The target is small ribosomal subunit protein bS6 from Actinomycetota.

Target sequence: MGSREDRRRRKIDTYEVMLIVIPELDEEQVENTVGRFRTIIERTGGEVGDQNNWGRRKLAYEIDHRTDGFYFVMEFTAGERTLVELKRILRVSDDVLRHMVVKLPENYAAKTLSEEATAEVAG

Starting minibinder sequence: HLTLEGIEEQARLMGERLTQRFGVEDLVESAKEYMEEIVRALERGGPGAEEVFEEMVSMVGARLSPERAELARQYARQVVDNLREMVEELLRQ

All structures and effects on binding described here are computed, and none has been tested by experiment.

The first change, p.Leu13Ala in helix 1 of the binder, seems to enhance predicted affinity greatly. The starting binder has no reliable placement on the target, whereas this design docks with Ala13 against target Met18 and Tyr71. A plausible reading is that the helix lies close to the target's sheet here, leaving room for a methyl group but too little for a branched leucine. This design becomes the template, the best so far and the basis for further changes.

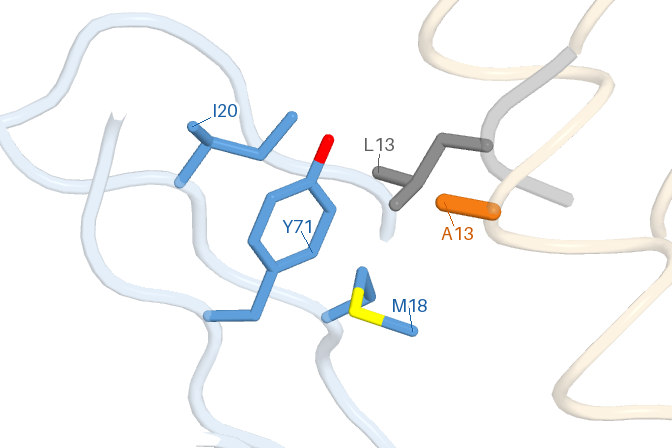
The p.Leu13Ala change, with the old side chain in gray, the new one in orange, and target Met18, Ile20 and Tyr71 in blue. Throughout, dashed lines are the polar contacts of just the one model drawn; the text counts only contacts that most of the models share.

The modeled complex with the binder bearing p.Val79Tyr is likely far looser than with the template. Val79, in binder helix 4, makes a compact hydrophobic contact with target Val102, and with tyrosine there the binder no longer docks convincingly. The large phenolic ring probably cannot fit where two valines meet, so Val79 stays.

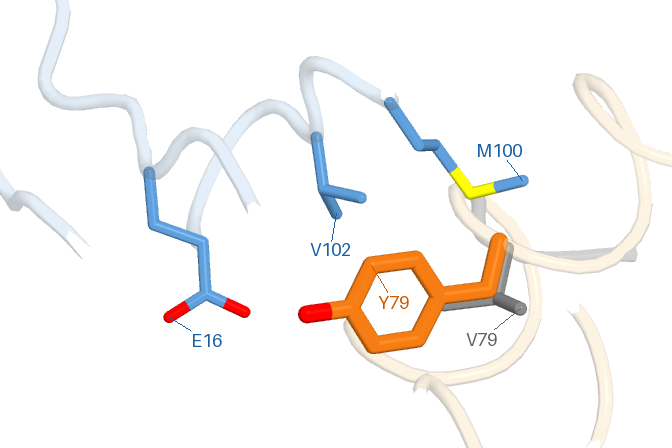
The p.Val79Tyr variant overlaid on the template pose, beside target Glu16, Met100 and Val102.

Against the target, p.Leu83Arg is predicted to make for a much worse binder. One turn further along helix 4, Leu83 rests on target Met100, while the arginine design has no dependable pose. Leucine suits the nonpolar methionine side chain, and arginine presumably brings a charge that is costly to shield from water.

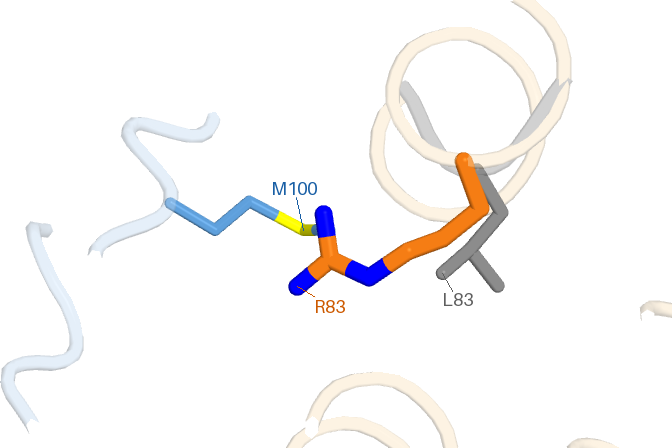
The p.Leu83Arg variant overlaid on the template pose, beside target Met100.

In mutant p.Arg17Trp, computed target binding is sharply diminished. Binder Arg17 reaches from helix 1 to form salt bridges with target Glu16 and Glu75, and it also lies against target Trp54 and Val73. With tryptophan, no clear binding arrangement emerges. An indole offers packing surface but cannot balance two carboxylates, so the lost charge, the rigid bulk or both may be responsible.

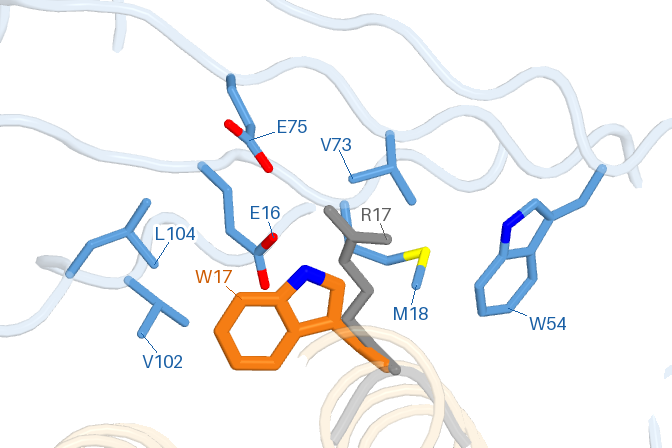
The p.Arg17Trp variant overlaid on the template pose, among target Glu16, Met18, Trp54, Val73 and Glu75.

Together, p.Arg21Pro and p.Leu83Arg severely compromise predicted affinity. In the template, binder Arg21 pairs with target Glu16 and Glu75 and leans on target Leu104, while binder Leu83 covers target Met100. The double mutant cannot be placed with confidence. Proline removes a charge and may distort helix 1, but p.Leu83Arg is already very damaging alone, so the cost of the proline remains unknown.

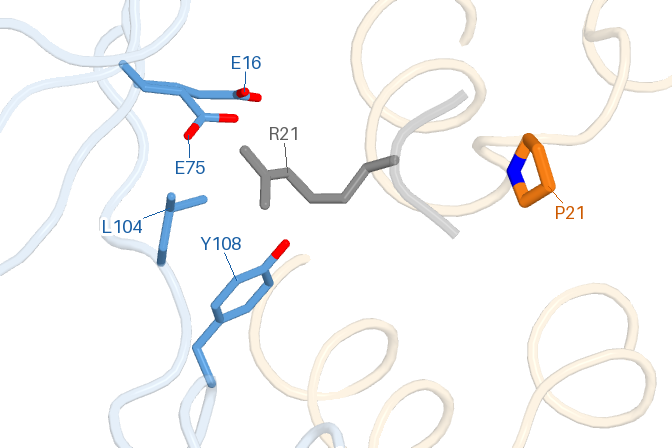
The p.Arg21Pro change overlaid on the template pose, near target Glu16, Glu75, Leu104 and Tyr108.

The change p.Pro66Trp seems to diminish modeled affinity greatly. Pro66, in binder helix 4, has no persistent contact with the target, yet the tryptophan design lacks a well-defined pose. The contacts do not explain this result. Proline may help set the local backbone shape, or tryptophan may intrude on the nearby target surface, but both ideas are conjecture.

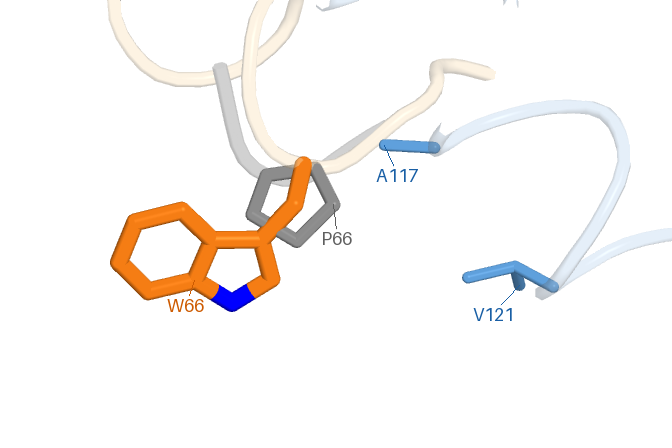
The p.Pro66Trp variant overlaid on the template pose, with target Ala117 and Val121.

Against the target, p.Gly6Tyr is expected to make for a far poorer binder. Gly6, in binder helix 1, only grazes target Ile63 and Arg98, and its replacement leaves the docking uncertain. Sparse contact need not mean spare room: glycine may allow a close approach that an aromatic ring would block.

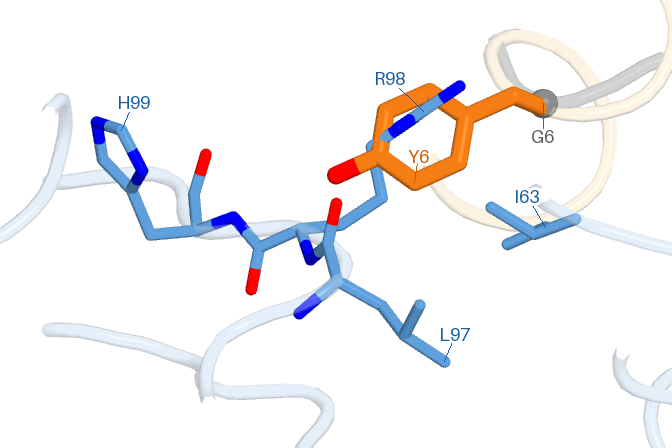
The p.Gly6Tyr variant overlaid on the template pose, next to target Ile63, Leu97, Arg98 and His99.

For mutant p.Gln78Met, predicted binding is much reduced. Gln78 in binder helix 4 lies against target Val102, and the methionine design settles into no trustworthy pose. Methionine would seem a reasonable partner for valine, so that contact does not account for the loss. The polar amide may matter at a partly exposed position.

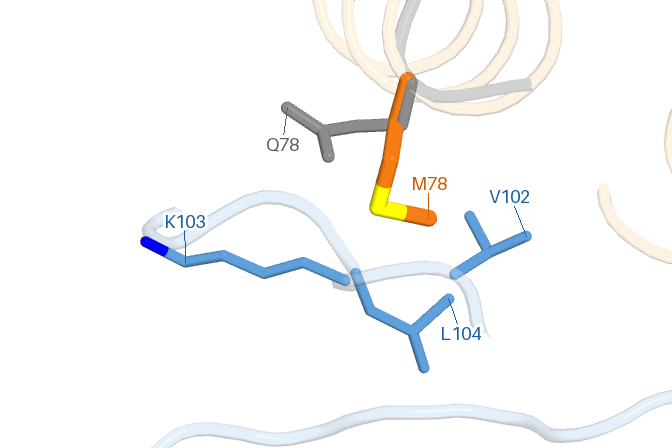
The p.Gln78Met variant overlaid on the template pose, alongside target Val102, Lys103 and Leu104.

The p.Arg12Lys change compromises computed affinity for the target. Arg12 in binder helix 1 packs against Ala60 in a target loop, whereas lysine only brushes that residue and its neighbor Tyr61. Since the positive charge is retained, the difference probably lies in arginine's longer reach and flat guanidinium group. The template still carries p.Leu13Ala alone.

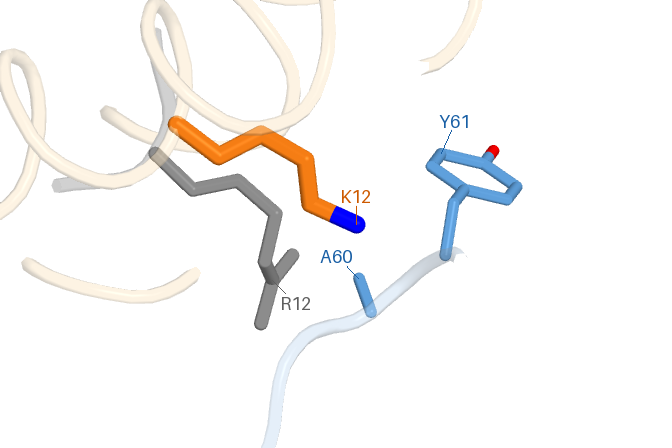
The p.Arg12Lys change beside target Ala60 and Tyr61.

The pair p.Leu2Phe and p.Arg21Lys seems to enhance predicted affinity. At position 2, in a binder loop, phenylalanine makes only glancing contact with target Arg98, as leucine does. Binder Lys21 keeps the salt bridges to target Glu16 and Glu75, exchanges packing on target Leu104 for packing on Glu16 and Tyr108, and adds a backbone hydrogen bond to Tyr108. The contacts make position 21 the likelier source of the gain, but neither change is tested alone. Both enter the template.

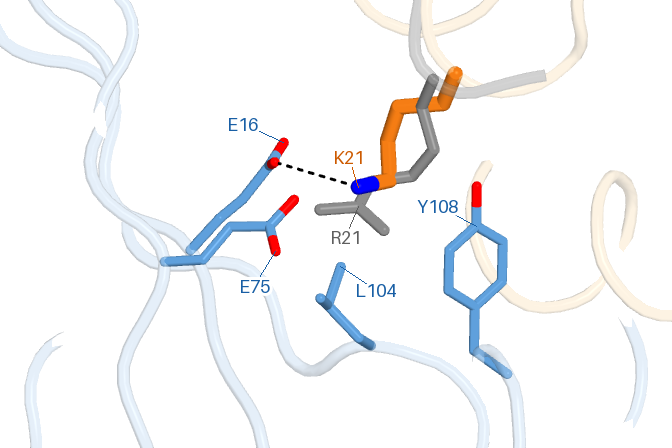
The p.Arg21Lys change among target Glu16, Glu75, Leu104 and Tyr108.

The modeled complex with the binder bearing p.Gln10Met is likely much tighter than with the template. Gln10 in binder helix 1 packs only against target Met100, while methionine also reaches target Met18, Ile20, Arg98 and His99. A flexible nonpolar side chain appears to suit this largely hydrophobic patch of sheet better than an amide that needs hydrogen-bond partners. Nearby, binder Arg12 gains contact with target Tyr61, and binder Ala13 loses its contact with target Met18. Met10 is carried forward in the template.

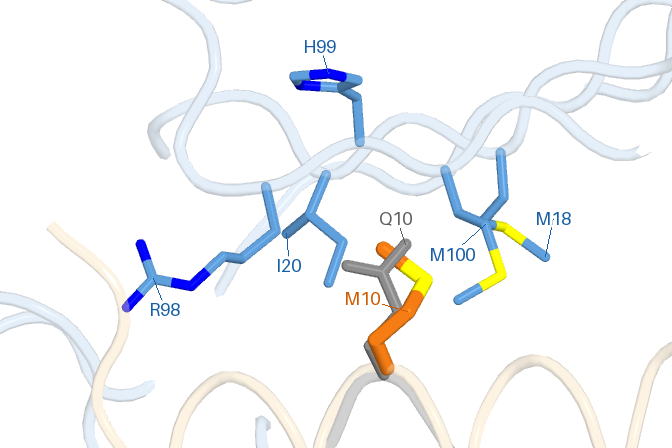
The p.Gln10Met change with target Met18, Ile20, Arg98, His99 and Met100.

Against the target, p.Gln20Met makes for an essentially unchanged binder in the predictions. Gln20 in binder helix 1 both touches target Trp54 and hydrogen-bonds to it, and methionine keeps only the packing. Either the hydrogen bond contributes little, or a more hydrophobic contact with the indole makes up for it. The template keeps glutamine.

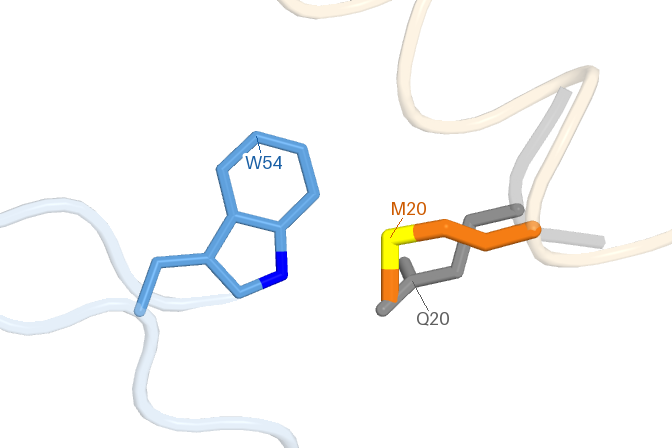
The p.Gln20Met change beside target Trp54.

In mutant p.Met14Phe, expected target binding is preserved. Met14 in binder helix 1 sits on target Met18 and Met100, and phenylalanine extends that footprint to target Glu16 and Val102. Binder Ala13 also regains target Met18, while binder Arg12 loses target Tyr61. The site appears to accept either hydrophobic side chain, but touching more residues brings no clear advantage, and Met14 stays.

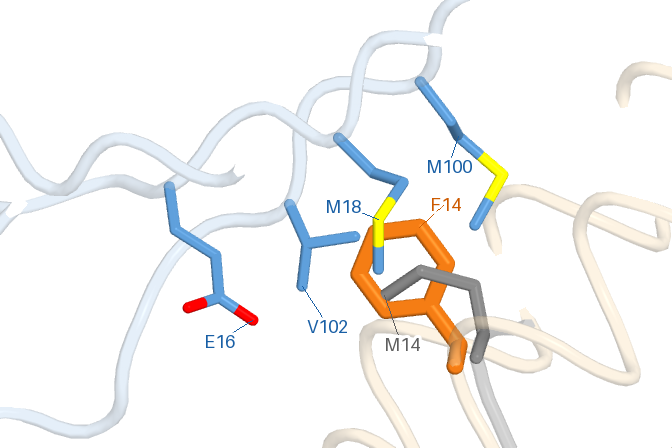
The p.Met14Phe change among target Glu16, Met18, Met100 and Val102.

The combination of p.Met10Phe and p.Glu67Gln compromises predicted affinity. Binder Phe10 meets the same target residues as methionine. In binder helix 4, Gln67 retains only a faint contact with target Lys111, where glutamate forms a salt bridge. Elsewhere, binder Thr3 loses its hydrogen bond to target Arg98, although binder Glu9 and Gln78 gain packing on target Tyr61 and Val102, respectively. The lost charge pair or a less adaptable ring at position 10 could each explain the decline, and this design cannot separate them. Neither change is kept.

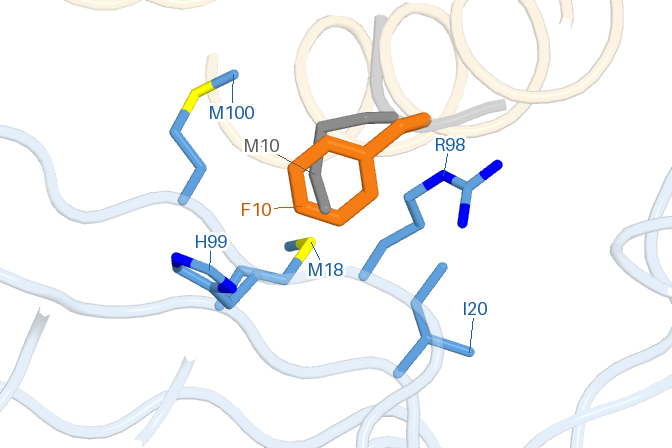
The p.Met10Phe change with target Met18, Ile20, Arg98, His99 and Met100.

The change p.Glu16His seems to leave computed affinity intact. The binder's own Glu16, in helix 1, lies against target Trp54 and forms a salt bridge with target Arg57. Histidine keeps the tryptophan contact and gives up the bridge. That charge pair may be worth little in competition with water, or ring packing may compensate. The template keeps glutamate.

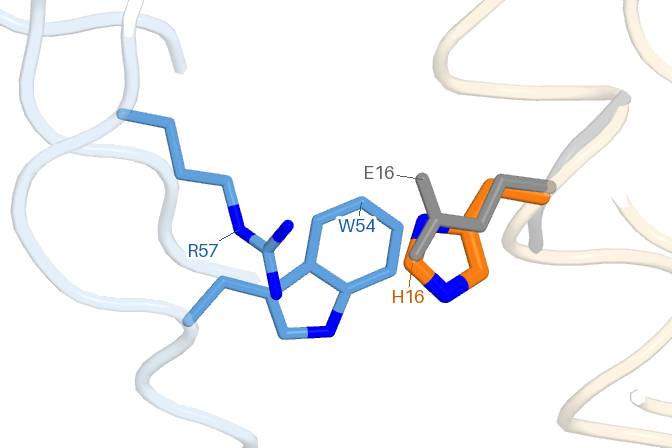
The binder's p.Glu16His change beside target Trp54 and Arg57.

With the binder bearing p.Tyr75Arg, the predicted complex is far looser than with the template. Tyr75 in binder helix 4 hydrogen-bonds to target Glu16 and packs against that residue and target Val102, Leu104 and Pro105. Arginine makes a salt bridge to target Glu16 and a hydrogen bond to target Tyr108, but loses all of that packing. Helix 1 is affected too: binder Glu9 loses its packing on target Ala60 and its hydrogen bond to the target Tyr61 backbone, and binder Lys21 no longer packs against target Glu16. In return, binder Glu9 and Ala13 pick up target Tyr71 and Met18, respectively. The new contacts apparently cannot replace an aromatic ring seated on a nonpolar surface, so Tyr75 stays.

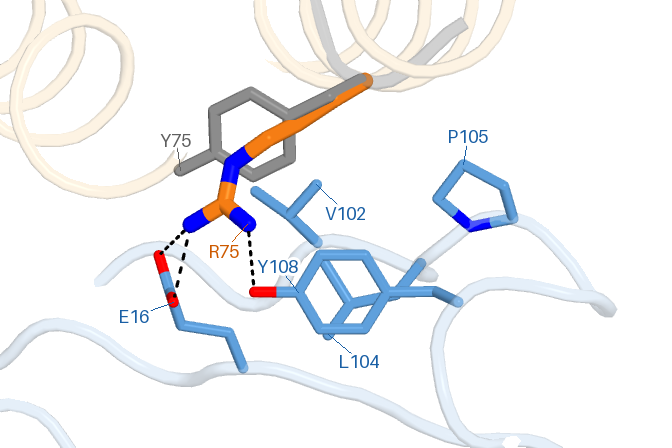
The p.Tyr75Arg change among target Glu16, Val102, Leu104, Pro105 and Tyr108.

Against the target, p.Glu5Leu makes for a binder of about the same predicted strength. Both glutamate and leucine at this helix 1 position rest against target Tyr61, although binder Arg12 loses its own contact with that tyrosine in the variant. The contact from position 5 seems to depend little on charge, and the change is not adopted.

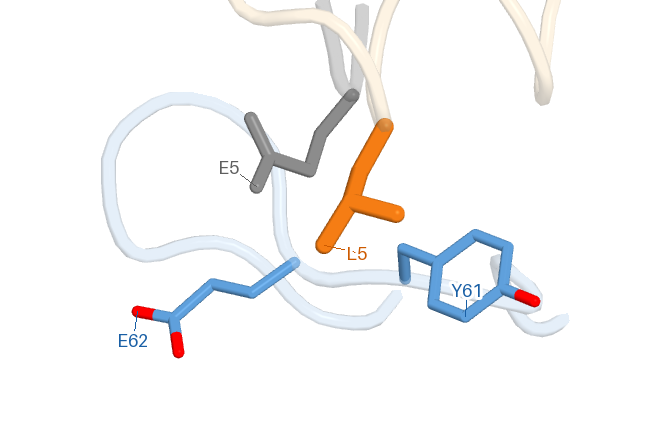
The p.Glu5Leu change beside target Tyr61 and Glu62.

The best design overall combines p.Leu2Phe, p.Gln10Met, p.Leu13Ala and p.Arg21Lys. It is predicted to bind far better than the starting sequence, and its interface is modeled with confidence.

Final minibinder sequence: HFTLEGIEEMARAMGERLTQKFGVEDLVESAKEYMEEIVRALERGGPGAEEVFEEMVSMVGARLSPERAELARQYARQVVDNLREMVEELLRQ

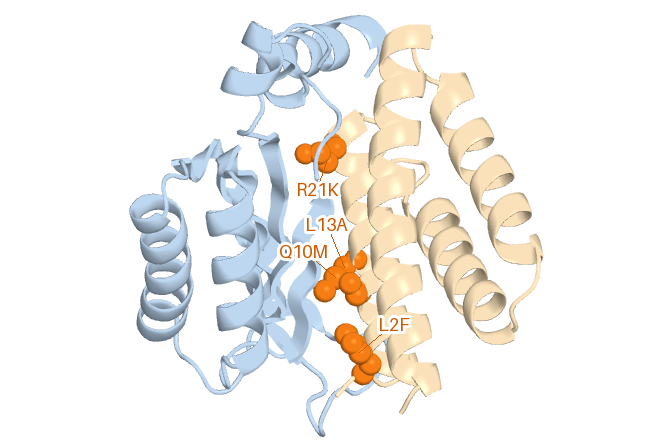
The whole final complex, with the target in pale blue, the binder in pale orange, and side chains that differ from the start as orange spheres.

For this target, the predictions favor a binder that lays helices 1 and 4 against the sheet with nonpolar side chains of closely matched size. On helix 1, they favor methionine at position 10, reaching target Met18, Ile20 and Met100, with methionine or phenylalanine at 14 and small residues at Gly6 and Ala13. On helix 4, they favor Tyr75 across target Val102, Leu104 and Pro105, compact Val79 against target Val102, and Leu83 against target Met100.

Around that core, the preferred designs place positive charges at binder positions 17 and 21, facing target Glu16 and Glu75, and keep binder Arg12 against the target loop at Ala60 and Tyr61. Binder Glu9 hydrogen-bonds to that loop's backbone and binder Glu67 pairs with target Lys111, although no design tests either alone. Binder Pro66 and Gln78 are worth retaining, even though their contacts do not show why. Positions 5, 16 and 20 each tolerate the one alternative tried, without a predicted gain. The predictions argue against added bulk at binder positions 6, 13 and 79, tryptophan in place of Arg17, and arginine in place of the packing residues at 75 and 83.